Substitutions in a minibinder against a Plasmodium Fam-b protein

How does a small helical protein hold on to a surface where greasy and charged side chains sit side by side? This site on a Plasmodium Fam-b protein mixes leucine, valine and phenylalanine with glutamates and lysines. Covering the nonpolar groups is generally favorable, but stripping water from a charge is costly unless it finds a partner. All the structures and binding outcomes here come from computation, not from measurement.

The target sequence: MENSQYYNRLVELNLLAEQIFCQNKKLLLIDNNLNGIRSTKGGYRRNEITKNVSKMSIHNNLFLTLNKTQINDHLDNVEKLLNEKRDKSREKRKALINDLIKLNPNVTELPLEEAKFLLR

The starting binder: SDEALIALAAALLDEAEAHIDASDLAGYGEVIAQAREIIRQVDLPLELMDAYEDIVDRAYDLNKELIRKQGEDEARNQ

Co-folded model of the target and the binder:
Amino acid sequence: MENSQYYNRLVELNLLAEQIFCQNKKLLLIDNNLNGIRSTKGGYRRNEITKNVSKMSIHNNLFLTLNKTQINDHLDNVEKLLNEKRDKSREKRKALINDLIKLNPNVTELPLEEAKFLLR
Amino acid sequence: SDEALIALAAALLDEAEAHIDASDLAGYGEVIAQAREIIRQVDLPLELMDAYEDIVDRAYDLNKELIRKQGEDEARNQ
């Protein structure tokens, strides 16, 4: 009985670490997409992307044919959404890290691989 | 595929929830370990990010529910 409660507390800590890992993965994906958006907008601004009509992936394997104005408006909207998601993710990660510290102030009890993942 | 992994994790969490309802600690433990392994394998595209986050959050919430139920059962038995 005491051992199973201890085990479930360890699972709780591990799952909280997975929540933090999720926010780190989310932030990485958001940053990568924001960089891609900035690069694409720069290409259109410098006239390096001269096609007036381009196919754009909206969903995996789904493409739309858009003109330059529609592409830039879409990129602006996605950028705004991604910035909002980034801000929310940063706040959630901060709260999760605080929760982790409350559950185990001595982080040396975490498995080394999970501790390394949190610090990246 | 990541979509298939997320669906599998969701199904495992459904089963874990059933084990909590039945007070089956061993069944929960086995199924939640499988769900955690699937969660670690997912390498997200952006469009699946919210679904992945929901799965991870749900796993944590289920484990907290188990801990709460264990505390109630322990108090009842003393």
């Amino acid at each position: 009985m005491e051992n199973s409660q201890y085990y479930n507390r360890l699972v709780e800590l591990n799952l909280l670490a997975e929540q933090i890992f999720c926010q780190n993965k989310k932030l990485l994906l958001i940053d990568n997409n924001l960089n891609g958006i900035r690069s694409t907008k720069g290409g259109y601004r410098r006239n390096e992307i001269t096609k007036n009509v381009s196919k754009m992936s909206i969903h995996n394997n789904l493409f739309l044919t858009l003109n330059k104005t529609q592409i830039n408006d879409h990129l602006d909207n996605v950028e705004k959404l991604l910035n909002e998601k980034r801000d929310k993710s940063r706040e959630k990660r901060k709260a999760l890290i605080n929760d982790l510290i409350k559950l185990n102030p001595n982080v040396t009890e975490l498995p080394l691989e999970e501790a390394k993942f949190l610090l990246r | 595929s990541d979509e298939a992994l997320i669906a599998l994790a969701a199904a495992l969490l459904d089963e874990a929830e059933a084990h909590i309802d039945a007070s089956d600690l061993a069944g929960y433990g086995e199924v939640i370990a499988q769900a955690r392994e699937i969660i670690r394998q997912v390498d997200l595209p952006l469009e699946l990010m919210d679904a992945y986050e929901d799965i991870v959050d749900r796993a944590y919430d289920l484990n907290k529910e188990l801990i709460r139920k264990q505390g109630e059962d322990e108090a009842r038995n003393q």

Each variant is built on the running best and compared with it, and substitutions are always in the binder.

What does N63H do on the binder's third helix? Predicted affinity rises sharply, making this the running best. Histidine keeps asparagine's hydrogen bond to the backbone of target N8 and extends its packing from target V11 and L15 to N8 and E12. The flat ring probably covers this patch more fully.

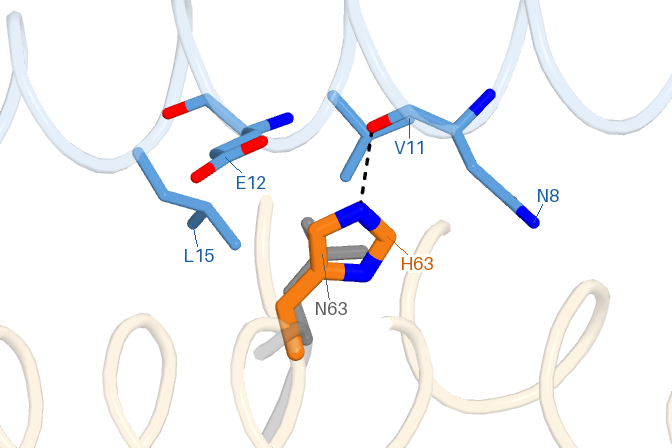
N63H beside target N8, V11, E12 and L15, with the old side chain gray, the new one orange and target residues blue. Dashes in these pictures mark polar contacts in a single prediction; the discussion ignores those that don't recur across predictions.

What about R40L, on the second helix? Computed binding goes down, so arginine stays. Leucine rests against target E18, which arginine only grazes, while binder R36 gains a salt bridge to E18 and loses its hydrogen bond to target N14. A carboxylate may be a poor neighbor for leucine.

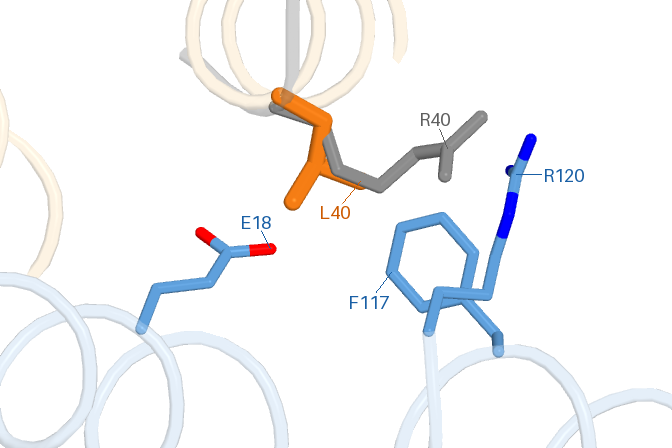
R40L with target E18, F117 and R120.

How does H63K fare? It is predicted to bind far more weakly and is dropped. Lysine keeps target V11 and L15 but loses N8 and E12, and binder Q70 also loses its hydrogen bond to N8. A flexible, charged chain seems unable to replace the ring's broad face.

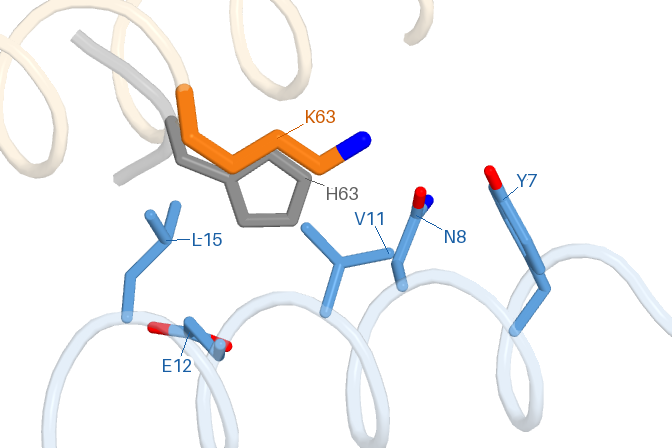
H63K with target Y7, N8, V11, E12 and L15.

What follows from I39A+A59I, on the second and third helices? Predicted binding is improved, and both are carried forward. Binder I39 only skims target E18, whereas alanine meets target F21 and makes a backbone hydrogen bond to target K25. Binder I59 settles against target L15, and binder R36 shifts onto E18 and F21. The smaller residue at 39 may let its helix sit closer, though this variant cannot divide the credit.

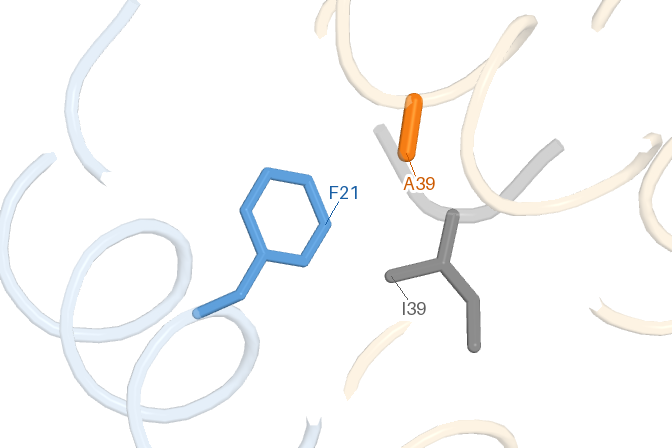
I39A near target F21, with the old binder laid onto the new pose.

What happens if we now apply H63N? Predicted binding is essentially unchanged, and histidine stays. Asparagine retains target L15 and gives up N8 and V11. In this background histidine already lacks its contact with target E12 and its backbone hydrogen bond, so perhaps it has less to lose.

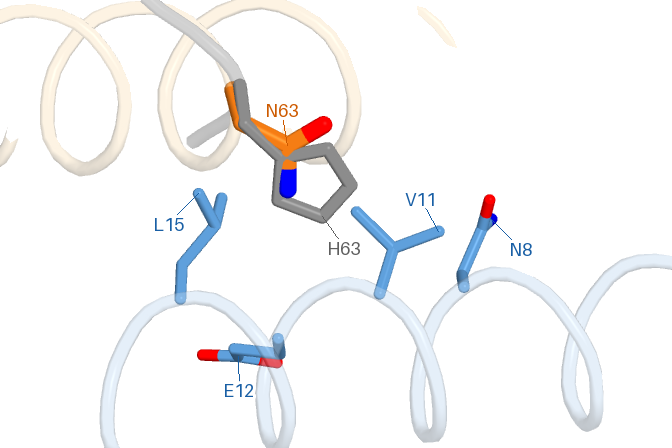
H63N with target N8, V11, E12 and L15.

And R40L+H63N together? The pair is predicted to be neutral and is not kept. Leucine lies against target F21, as arginine now does, and asparagine again touches only target L15. Binder Q70 loses its hydrogen bond to target N8 at no evident net cost.

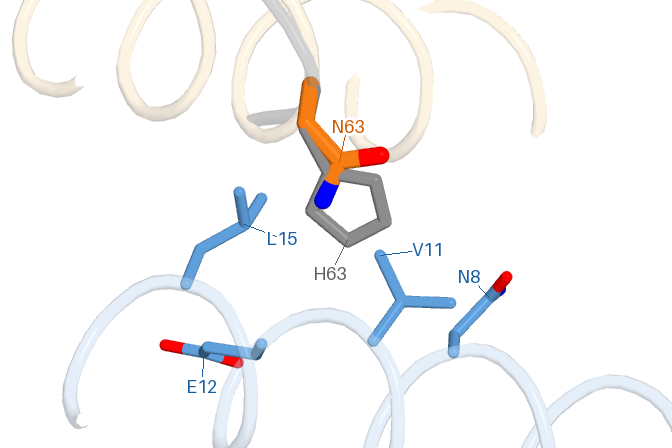
H63N in the paired variant, with target N8, V11, E12 and L15.

What would you expect from Y52K+D57Y, in the middle of the third helix? Predicted affinity falls steeply, and the running best stands. Binder Y52 hydrogen-bonds to target E18 and covers F21 and C22, while lysine finds no lasting partner. Binder D57 hydrogen-bonds to target Q19 and pairs with K92, while tyrosine merely brushes Q19. Either loss could be responsible.

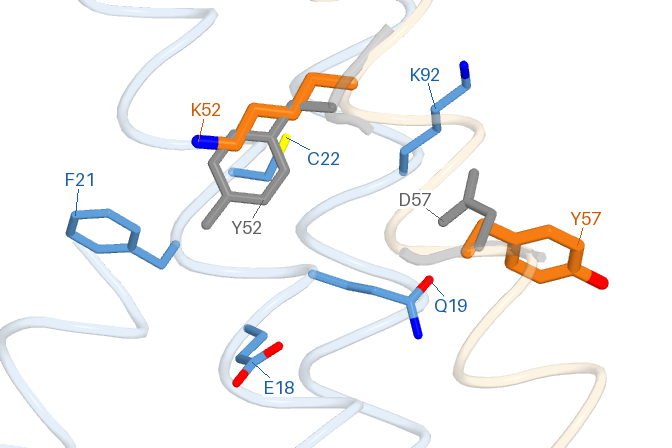
Y52K+D57Y with target E18, Q19, F21, C22 and K92.

How about L46Q+I59W, on the same helix? This pair is predicted to be strongly deleterious and is set aside. Binder L46 nestles among target K26, L29, I30 and K85, where glutamine makes only glancing contact. Tryptophan, like isoleucine, touches target L15. Lost nonpolar packing at 46 is a plausible cause, but tryptophan's bulk may contribute.

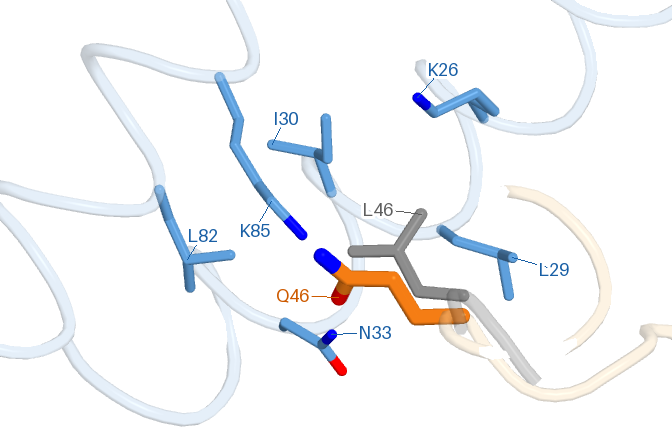
L46Q with target K26, L29, I30, N33, L82 and K85.

Where does R40L+I59A take us? Computed binding goes up, giving a new running best. Leucine keeps the contact with target F21, alanine largely releases target L15, and binder I32 and V56 gain packing on target E18 and C22, respectively. Leucine now has an aromatic neighbor, which may suit it better than the earlier carboxylate. Yet R40L+H63N is neutral with that same neighbor, so removing bulk at 59 may matter too.

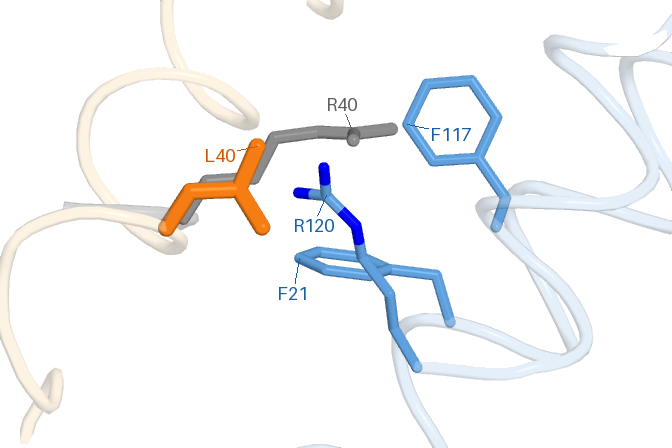
R40L with target F21, F117 and R120.

What does Y60L do on the third helix? Predicted affinity holds about level, and tyrosine stays. Its hydrogen bond to target E12 and packing on E12, L16 and Q19 give way to a leucine contact with target L15. Binder Y28 also reaches L15, so new packing may offset the losses.

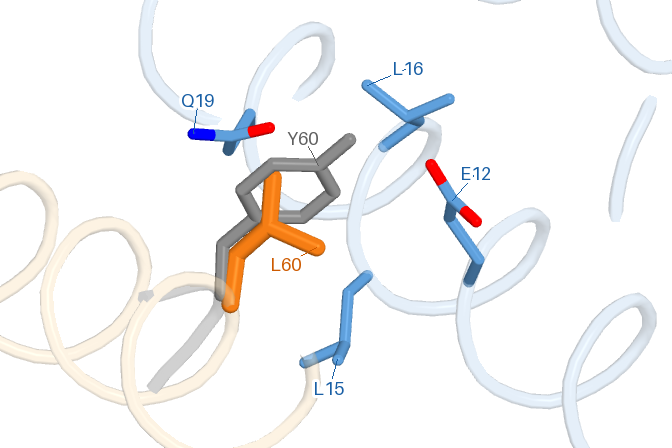
Y60L with target E12, L15, L16 and Q19.

What comes of L40P+Q70I? Predicted binding is reduced, and neither is kept. Proline gives up leucine's contact with target F21 and scarcely reaches K25. Far along the third helix, isoleucine loses glutamine's faint contacts with target S4 and N8. Proline lacks a backbone amide hydrogen and may also disturb the second helix, although its effect is not isolated.

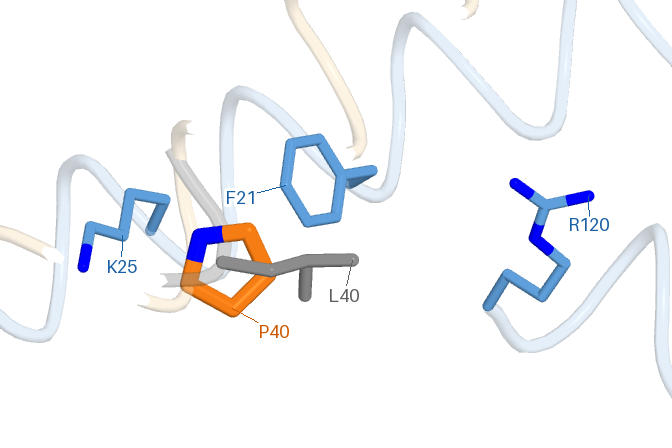
L40P with target F21, K25 and R120.

How does E37Q+A39I, on the second helix, compare? It is predicted to bind much more weakly and is discarded. Neither residue at binder position 37 engages the target steadily. Isoleucine at 39 loses target F21 and the backbone hydrogen bond to target K25, and binder R36 and L40 come off F21 too. This mirrors I39A+A59I and suggests that a branched side chain at 39 props the helix away, though both comparisons involve another substitution.

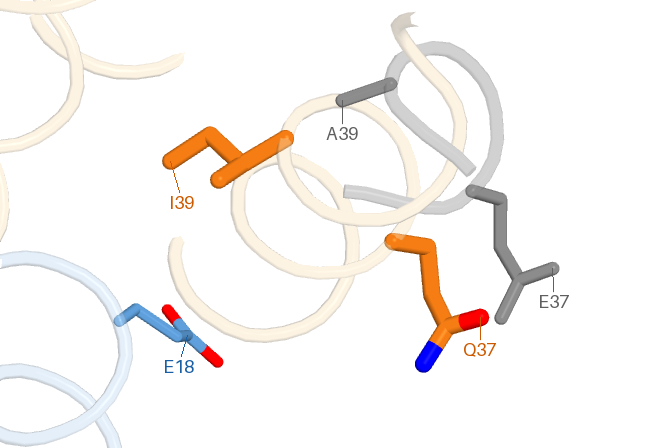
E37Q+A39I with target E18, the old binder laid onto the new pose.

What about I32T+K64H, on the second and third helices? Computed binding hardly moves, so the running best remains. Threonine loosens isoleucine's contact with target E18, while histidine hydrogen-bonds to target E12, which lysine only grazes. Binder Y28 also gains a hydrogen bond to E18. The gains and losses may cancel.

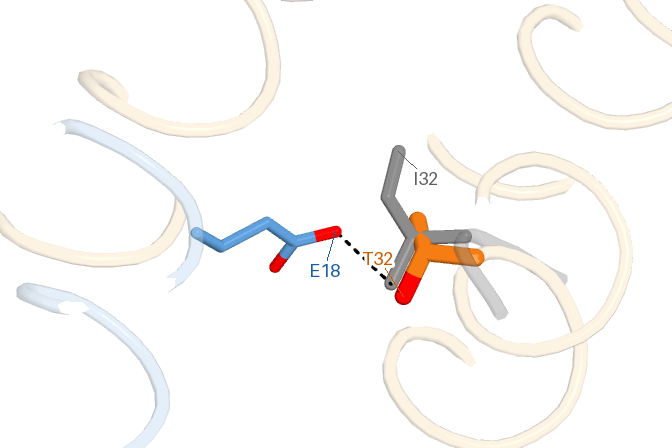
I32T with target E18.

What is the effect of I32R+E53H? Predicted affinity falls a long way, and the pair is rejected. Arginine keeps the packing on target E18 and adds a salt bridge. On the third helix, histidine keeps the hydrogen bond to target Q23 and touches Q19 and C22, but forfeits glutamate's salt bridges to target K26 and K92. Leaving those lysines without this acid is the likelier cause.

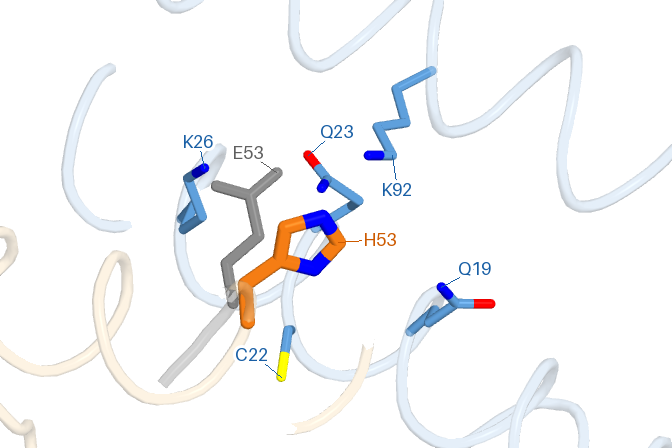
E53H with target Q19, C22, Q23, K26 and K92.

How does L40T+H63W turn out? It is predicted to be neutral and is not adopted. Threonine still touches target F21. Tryptophan covers target N8, V11, E12 and L15, as histidine does, but without the backbone hydrogen bond. That fits the idea that ring coverage counts for more here than that bond.

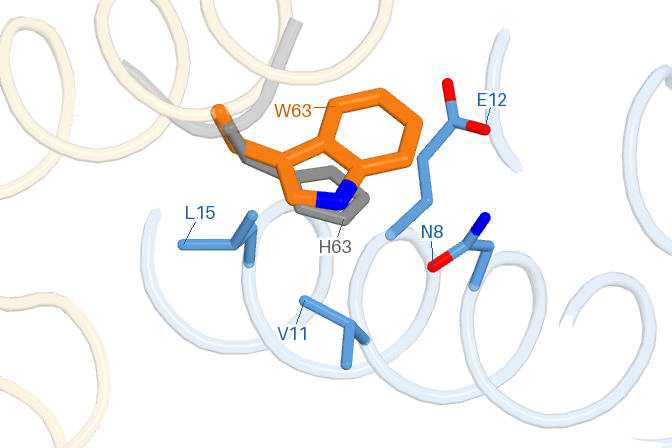
H63W with target N8, V11, E12 and L15.

What should we expect of M49D+Y60F, both on the third helix? Predicted binding is about unchanged, and the running best stays. Aspartate trades methionine's packing on target C22 and K25 for contact with L29 and a salt bridge to K26. Phenylalanine loses the hydrogen bond to target E12 but keeps tyrosine's packing and adds target L15. The hydroxyl looks dispensable, unless aspartate is compensating.

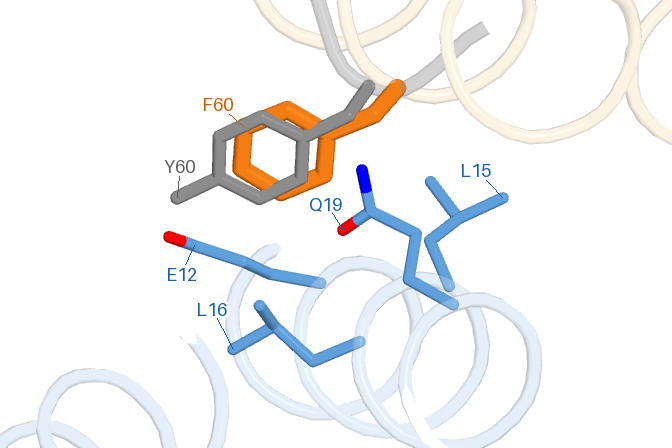
Y60F with target E12, L15, L16 and Q19.

And M49F+V56K, along the same helix? Computed binding goes down, and neither is retained. Phenylalanine extends methionine's packing to target K26 and L29. Lysine forms a salt bridge with target E18 but loses valine's packing on E18 and Q19. Meanwhile binder Y52 loses its hydrogen bond to E18, and binder A39 leaves target F21. The new charge pair may come at the expense of its neighbors.

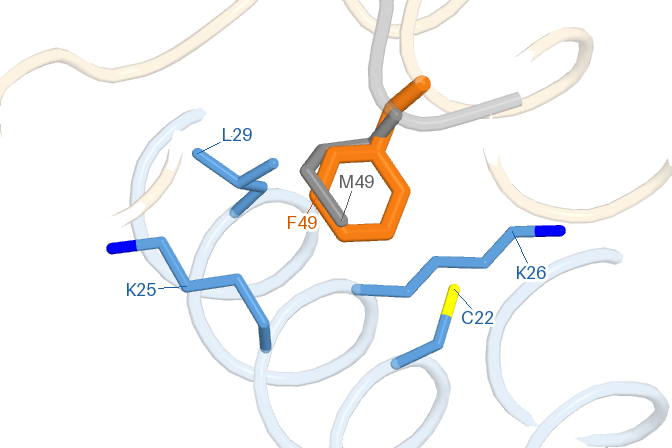
M49F with target C22, K25, K26 and L29.

The best design overall carries I39A+R40L+N63H and is predicted to bind far more tightly than the start. Its sequence is: SDEALIALAAALLDEAEAHIDASDLAGYGEVIAQAREIALQVDLPLELMDAYEDIVDRAYDLHKELIRKQGEDEARNQ

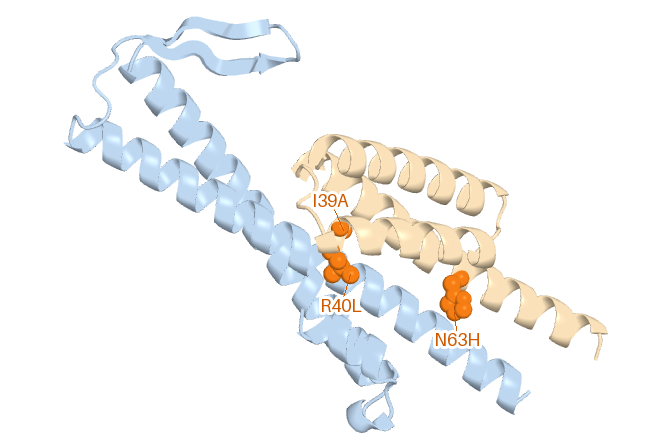
The whole final complex, with the target pale blue, the binder pale orange and the side chains changed by I39A+R40L+N63H as orange spheres.

So what does this target want from a binder? Along the third helix, the predictions favor acids at binder positions 50, 53 and 57 facing target K26, K85 and K92, leucine at 46 against target L29 and I30, and tyrosine at 52 and valine at 56 beside target E18 and C22. These preferences rest on paired substitutions, and for 50 on modelled contacts alone. They also favor a ring at binder position 63 spanning target N8, V11, E12 and L15, though its advantage depends on the background. Binder position 60 tolerates aromatic or aliphatic packing.

On the second helix, the predictions favor a small residue at 39, apparently letting binder positions 36, 39 and 40 gather around target F21. They argue against lysine at 63 and, less directly, against bulk at 39, proline at 40, a polar residue at 46, lysine at 52 or 56, and removing the acids at 53 and 57.